# Fitting a nanobody to an NTF2 family protein

A tryptophan, set in a β-strand near a helix and a charged loop, was the most distinctive residue of this site. The target was a nuclear transport factor 2 family protein from Balneolaceae, and the binder a 125-residue nanobody.

Target sequence: MHRLTYLFLFSILLIQPEFTKAQTQDVKDVQATIEQLFDGMRASDSSMVADAFTKDAIMKRVASNQTGEVIVNTGNLASFLNAIGSPKEEIWDERIGSYDINIDGNLATVWTPFEFYRGDTFSHCGVNSFQLVKKDGDWKIFFIVDTSRQTNCVES

Starting nanobody: DVQLVESGGGLVQPGGSLRLSCAASGRTSSDDTIGWFRQAPGKEREFVVAIFNGIVIGDAVSLEGRFTISRDNAKNTVYLQINSLRPEDTAVYYCASFRGPGAGFFLDENEADYWGQGTLVTVSS

A model of the two together, with the target as the first chain:
Amino acid sequence: MHRLTYLFLFSILLIQPEFTKAQTQDVKDVQATIEQLFDGMRASDSSMVADAFTKDAIMKRVASNQTGEVIVNTGNLASFLNAIGSPKEEIWDERIGSYDINIDGNLATVWTPFEFYRGDTFSHCGVNSFQLVKKDGDWKIFFIVDTSRQTNCVES
Amino acid sequence: DVQLVESGGGLVQPGGSLRLSCAASGRTSSDDTIGWFRQAPGKEREFVVAIFNGIVIGDAVSLEGRFTISRDNAKNTVYLQINSLRPEDTAVYYCASFRGPGAGFFLDENEADYWGQGTLVTVSS
């Protein structure tokens, strides 16, 4: 009776480290995809940025108008990629405060507080909300929503 | 300082066309984004379309192909061609400049550094 109980516990312990290791690798790979986006922006490398996204990825921004009415603006991925690849005097430097990553199978969500700089000049801050999908072993962004403000940044 | 001056507004019939101009002077940069906004009577000012270094940004209104934006860097002027005008296009059209490339995908009027005085477009009903 005691030997069978220990065998069951031993089997559970062996499985748990393997599942934890696999989940840890997915977290690293999801974060690497997001870092590829921001590294590509810093490098003005539109191909590097494009590779972080699905072909049909959706981009949105939650904003307020002058009277405080909440609006949702829709972005264009192709226009974004073209802007990244254009000649610029100032580096586009999005600095991430933290990565809050949640994974369920082939879906990941990432919440990133950020501050955006043009070279060393502060532009704005907010939060990115990412949705990623795992296809053929690769994590890609298929949806991003952000916010933008010039005060009350999330502390990093 | 930067000055922005819109021109080209006027009274048109439905289905007509106008070309609006936004002439910039002062300390401007080729990295500045120039955006068009409009404010219909009794409504909030809304984003129309922008251009960054020859790239069109955030043009939900132009999805129907009626709005075309272009830039002449030699004249430091941005143009907005508006075709197939409708009565709901009646508004004061403003141009604005933005230094922030992060705002370049989504032009939020609260991030504009400078505004023009506006040009009135009236489409008769």

All structures and outcomes here are a model's predictions, plausible but never measured. Numbering is sequential along each chain and follows no antibody scheme. Each mutant was built on the incumbent, the best design up to that point, and compared with it. The first incumbent was the starting nanobody, which could not be placed reliably on the target.

## 1. Mutant F52W

When F52W was introduced, the predicted verdict for binding was no real change. The substitution enlarged an aromatic side chain in CDR2, but neither version docked convincingly, so the tie said little about the position. The starting design stayed.

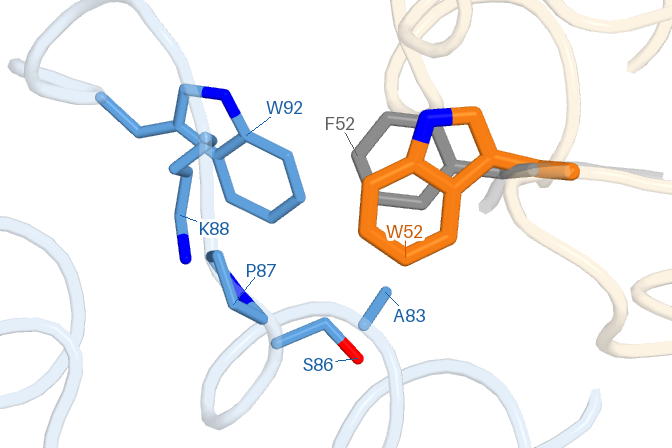
F52W near target A83, S86, K88 and W92, with the old side chain gray, the new one orange and target residues blue. Only one of the repeated predictions is pictured each time, with dashes for its possible hydrogen bonds; the text follows the consensus of the predictions, so the two can differ.

## 2. Mutant A103Y

The A103Y variant, modelled with the target, seemed no different as a binder. A phenolic ring replaced a methyl group in CDR3, yet the placement remained too uncertain to assign contacts. It was not kept.

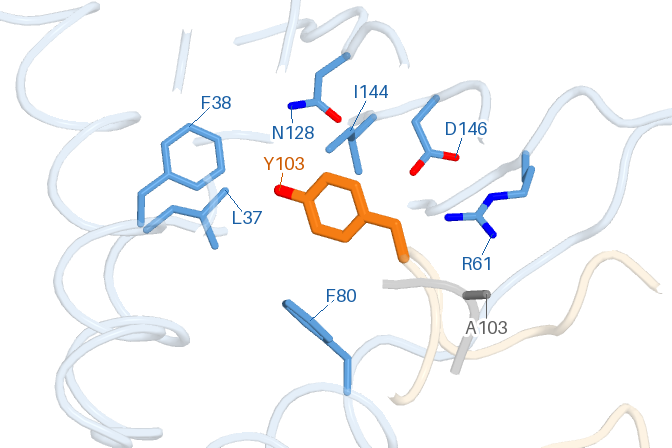
A103Y near target F38, R61, F80 and D146, with the old binder laid onto the new pose.

## 3. Mutant F105Y

For the F105Y variant, predicted affinity held steady. Adding a hydroxyl to this CDR3 ring left the nanobody without a dependable binding mode, and the phenylalanine stayed.

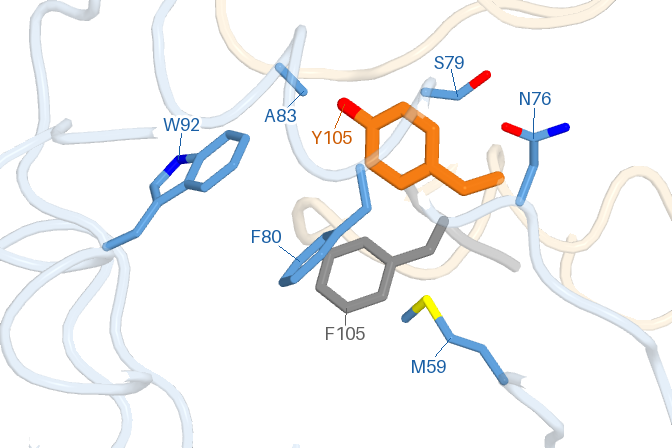
F105Y near target N76, S79, F80, A83 and W92.

## 4. Mutant P101V

Variant P101V behaved in the model much like the incumbent. Valine should free the CDR3 backbone from proline's constraint, but no trustworthy complex emerged, and the substitution was dropped.

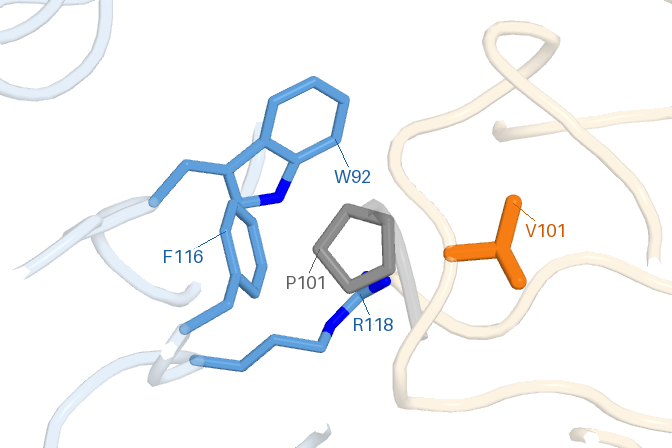
P101V near target W92, F116 and R118.

## 5. Mutant G100N

The G100N variant was predicted to bind more strongly than the incumbent, and it gave the first credible pose. In CDR3, where glycine had offered no side chain, the new asparagine hydrogen-bonded to target H124 and S148 and rested against the histidine. An amide can both donate and accept hydrogen bonds, which probably suited this polar spot, and losing a glycine may also have steadied the loop. This mutant became the incumbent.

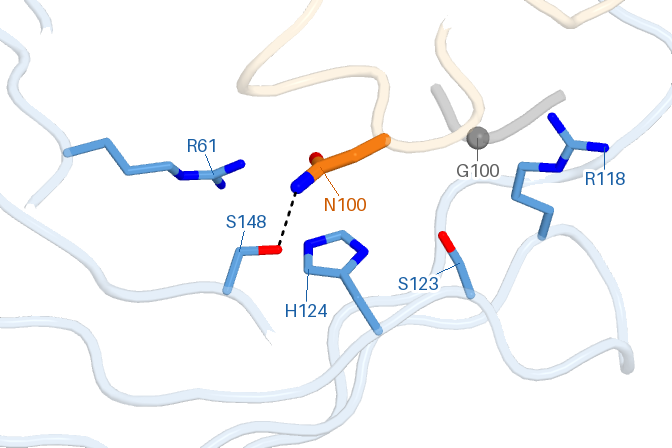
G100N with target R118, S123, H124 and S148.

## 6. Mutant F52K

Compared with the incumbent, the binder carrying F52K showed a large loss of predicted affinity. The binder's F52 had lain against target A83, S86, K88 and W92, and with lysine there the complex could no longer be modelled reliably. Presumably a flexible cation was a poor substitute for a ring beside an indole and another lysine. F52 was retained.

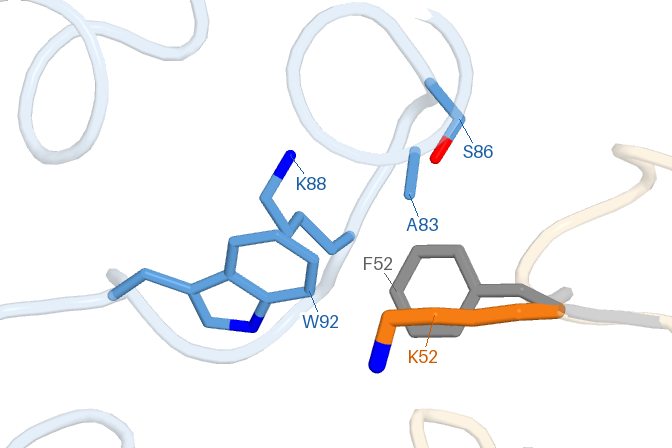
F52K near target A83, S86, K88 and W92, with the variant laid onto the earlier design's pose.

## 7. Mutant I55V/G58Y/G102I

With I55V/G58Y/G102I introduced, the predicted verdict was a large improvement. In CDR2, I55 had touched target S86, whereas V55 sat against N82 and A83 of the target helix. Neither glycine had made a steady contact. Y58 only grazed target N76, but I102, in CDR3, nestled against target F80, W92 and F116. Elsewhere, binder P101 and E111 came against target R118 and R61 respectively, and binder D108 hydrogen-bonded to target N73.

Burying a branched aliphatic group among aromatic rings was an attractive explanation, though no mutant separated the substitutions. All three were carried forward.

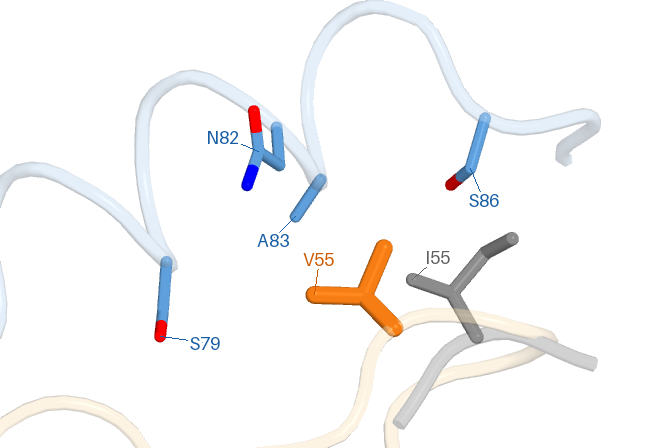
I55V with target S79, N82, A83 and S86.

## 8. Mutant F52M

Modelled in the complex, F52M appeared to be a weaker binder. Methionine still reached target A83 and W92 but gave up the phenylalanine's contact with K88, and binder D31 came away from target E89. Being hydrophobic was apparently not enough, perhaps because a slender chain covered the patch less well than a flat ring. The incumbent stood.

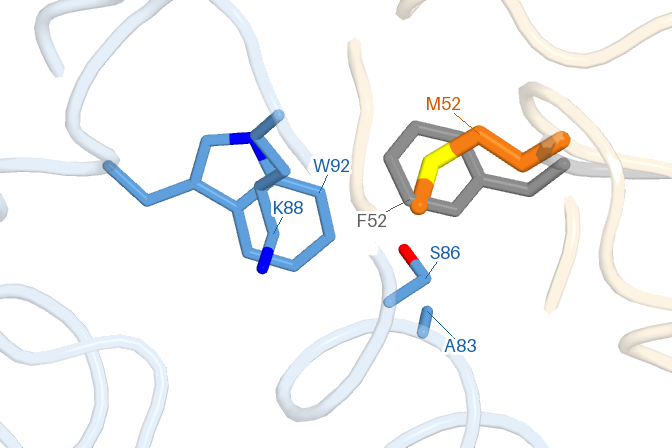
F52M with target A83, S86, K88 and W92.

## 9. Mutant F52G

For F52G, predicted affinity declined steeply. Without the ring, the position lost its hold on target A83, K88 and W92. The effect spread to CDR3, where F105 left target W92 and F106 left target N73 and T74, although binder E111 gained a hydrogen bond to target S148. This suggested that F52 also helped seat the neighbouring loop, and it stayed.

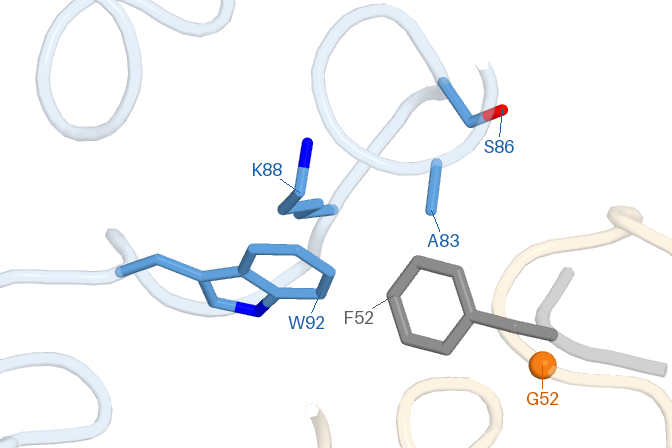
F52G with target A83, S86, K88 and W92.

## 10. Mutant N53W

Variant N53W behaved as an improved binder in the model. This CDR2 asparagine had hydrogen-bonded to the backbone of target P87, whereas tryptophan spread across S86, P87 and K88 of the same loop. Binder F52 gained contact with target S86, and the binder's V56 backbone hydrogen-bonded to target S79.

In exchange, binder S30 lost its hydrogen bond to target E89, while binder I102 and F106 parted from target W92 and T74 respectively. A broad indole over a proline and a lysine's aliphatic stem probably outweighed those losses. This mutant became the incumbent.

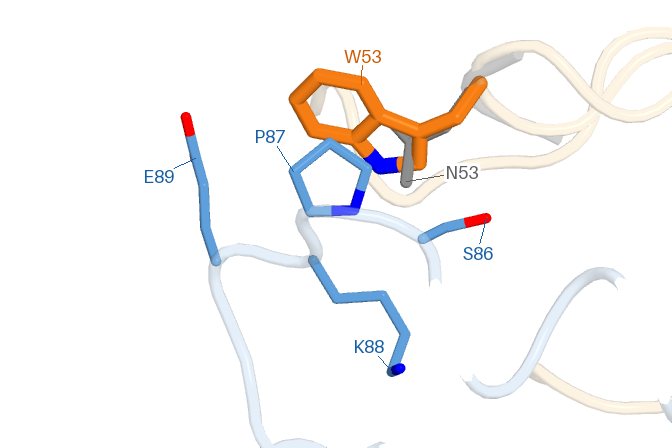
N53W with target S86, P87, K88 and E89.

## 11. Mutant F52Y/I57V/D113V

The F52Y/I57V/D113V variant was predicted to bind far less strongly than the incumbent. Y52 kept target A83, K88 and W92 but lost S86. In CDR2, I57 had rested on target S79, while the shorter valine only skimmed S79 and A83. In CDR3, V113 lost the aspartate's faint contact with target Q150.

Binder V55 also left target S79, and the binder's Y58 backbone lost its hydrogen bond to target N76. New hydrogen bonds from binder S29, D31 and W53 evidently did not compensate. CDR2 may have loosened along the helix, but no single substitution could be blamed, and none was kept.

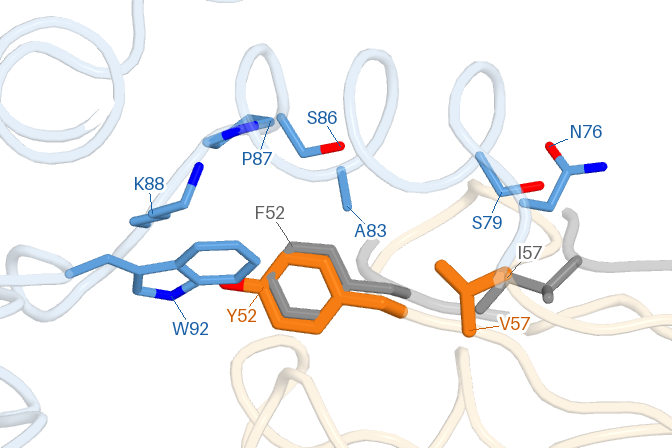
F52Y and I57V with target N76, S79, A83, S86, K88 and W92.

## 12. Mutant S30R

Relative to the incumbent, the binder carrying S30R showed essentially no change in predicted affinity. This CDR1 serine had no steady partner, whereas arginine lay against target E89 and formed a salt bridge with it. Such a pair on a loop may barely repay the cost of shedding water and ordering a long side chain. Serine stayed.

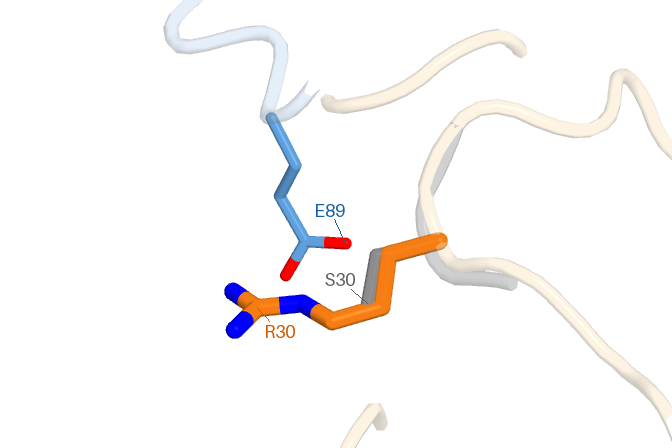
S30R with target E89.

## 13. Mutant F106E

Once F106E was introduced, the predicted verdict was severe impairment. This CDR3 phenylalanine had covered target M59, K60, R61, N73 and G75. Glutamate found no lasting partner, despite the basic residues there, so the patch seemed to call for nonpolar area more than an opposite charge.

The whole pose shifted. Binder N100, A103 and G104 found new contacts with target S123, W92 and N76 respectively, while binder residues 56 to 58 lost their grip on target S79 and N76. The mutant was discarded.

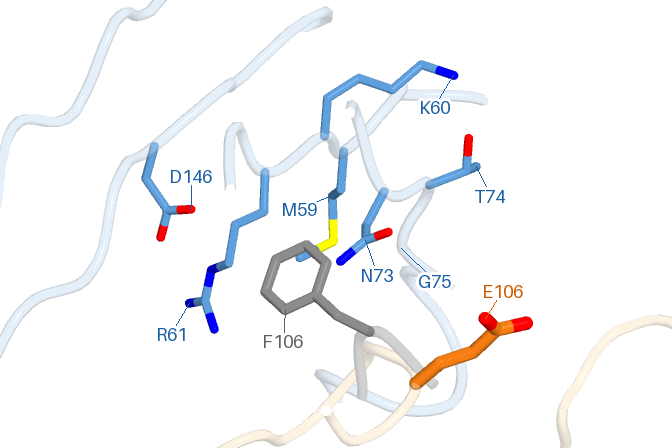
F106E with target M59, K60, R61, N73 and G75.

## 14. Mutant F105E

The F105E variant, as modelled, appeared to be a far weaker binder. In CDR3, F105 had fitted against target S79, F80, A83 and W92, with a backbone-to-backbone hydrogen bond to target N76. With glutamate, no reliable placement remained. A carboxylate was probably too costly to bury between the helix and the tryptophan, so F105 stayed.

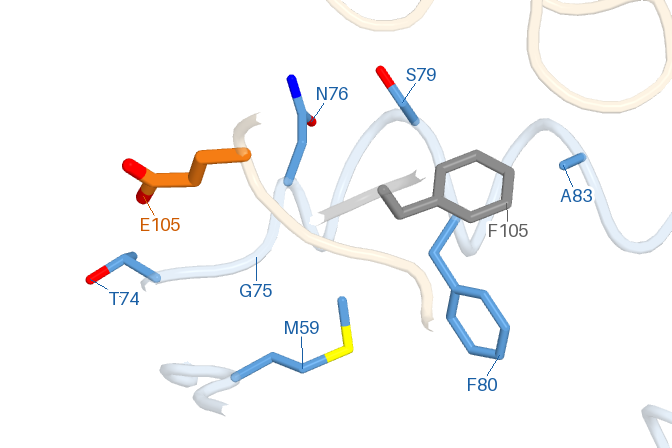
F105E near target N76, S79, F80 and A83, with the variant laid onto the earlier design's pose.

## 15. Mutant W53N/V55I/R99E

For W53N/V55I/R99E, predicted affinity declined. N53 traded the indole's broad contact for its old hydrogen bond to the target P87 backbone. I55 kept the valine's contacts with target S79, N82 and A83 and added S86. In CDR3, E99 preserved a backbone hydrogen bond to target R118 and removed the like-charge pairing with it, but formed no salt bridge.

Binder F52 lost target S86, while binder I102 regained target W92. The decline agreed with the earlier gain from N53W, though the other substitutions may have contributed. The incumbent stood.

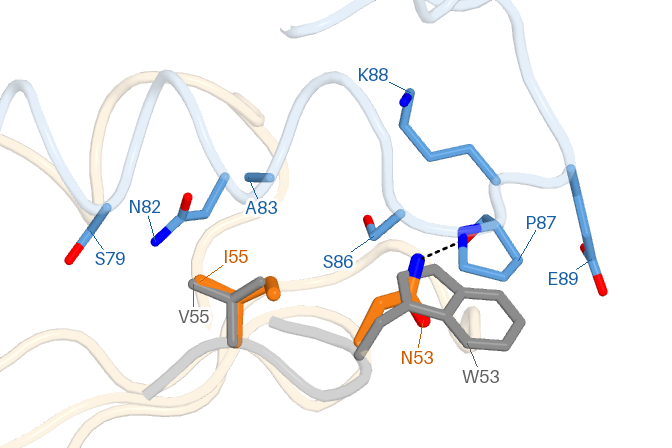
V55I and W53N with target S79, N82, A83, S86, P87 and K88.

## 16. Mutant S30V/F52D/A103L

Variant S30V/F52D/A103L behaved in the model as a badly compromised binder and could not be docked with any certainty. Beforehand, binder S30 had no steady contact, A103 only brushed target R61, and F52 lay against target A83, S86, K88 and W92. Given the single substitutions at position 52, aspartate was the likeliest cause, but its effect was not isolated. None was kept.

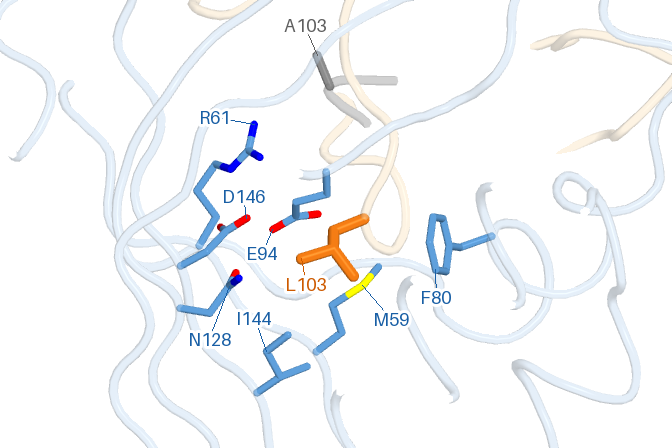
A103L near target M59, R61, F80 and D146, with the variant laid onto the earlier design's pose.

## 17. Mutant T33V

The T33V variant was predicted to bind about as strongly as the incumbent. Swapping a hydroxyl for a methyl left this CDR1 position without a steady target contact, as before. Binder I102 picked up target W92 and H124, but the contacts did not explain why that brought no benefit. Threonine stayed.

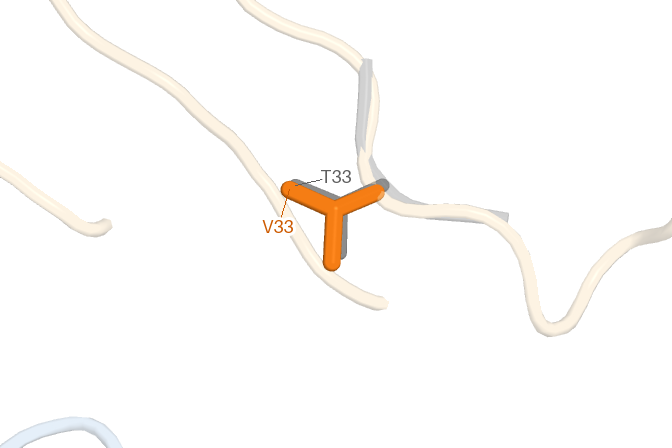
T33V, with no target residue close enough to be drawn.

## What this target wants from a binder

The best design came from mutant 10 and carried N53W/I55V/G58Y/G100N/G102I. It had a confidently modelled interface and was predicted to bind far better than the start.

Final nanobody: DVQLVESGGGLVQPGGSLRLSCAASGRTSSDDTIGWFRQAPGKEREFVVAIFWGVVIYDAVSLEGRFTISRDNAKNTVYLQINSLRPEDTAVYYCASFRNPIAGFFLDENEADYWGQGTLVTVSS

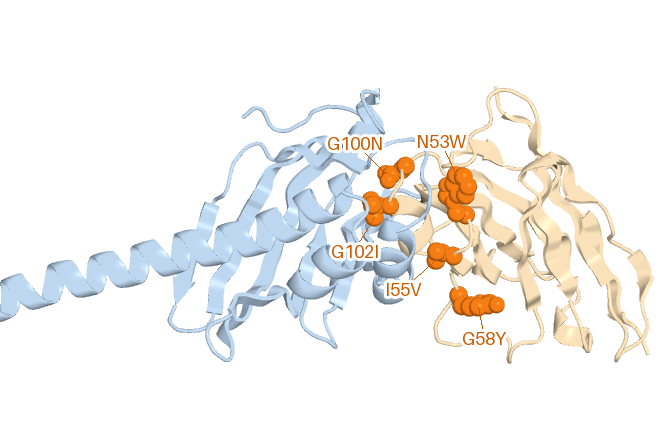
The whole final complex, with the target pale blue, the binder pale orange and side chains that differ from the start as orange spheres.

The predictions favored a nonpolar core around target W92. Binder F52 and F105 both met that tryptophan and target A83, with P101 and I102 extending the cover to target F116. On the flanks they favored phenylalanine at binder position 106, over target M59 to R61, and tryptophan at 53, over target S86 to K88. Aliphatic side chains at binder 55, 57 and 102 were part of the best design, though their individual worth was not established.

Among polar residues, the predictions favored asparagine at binder position 100, hydrogen-bonded to target H124 and S148. Salt bridges from binder D32 to target R118 and from binder E111 to target R61 were present but untested, and an extra one to target E89 added nothing evident.

Above all, the predictions favored keeping the rings at binder positions 52, 105 and 106. Charged replacements at any of them were heavily penalized, as was glycine at 52, and even methionine there fell short.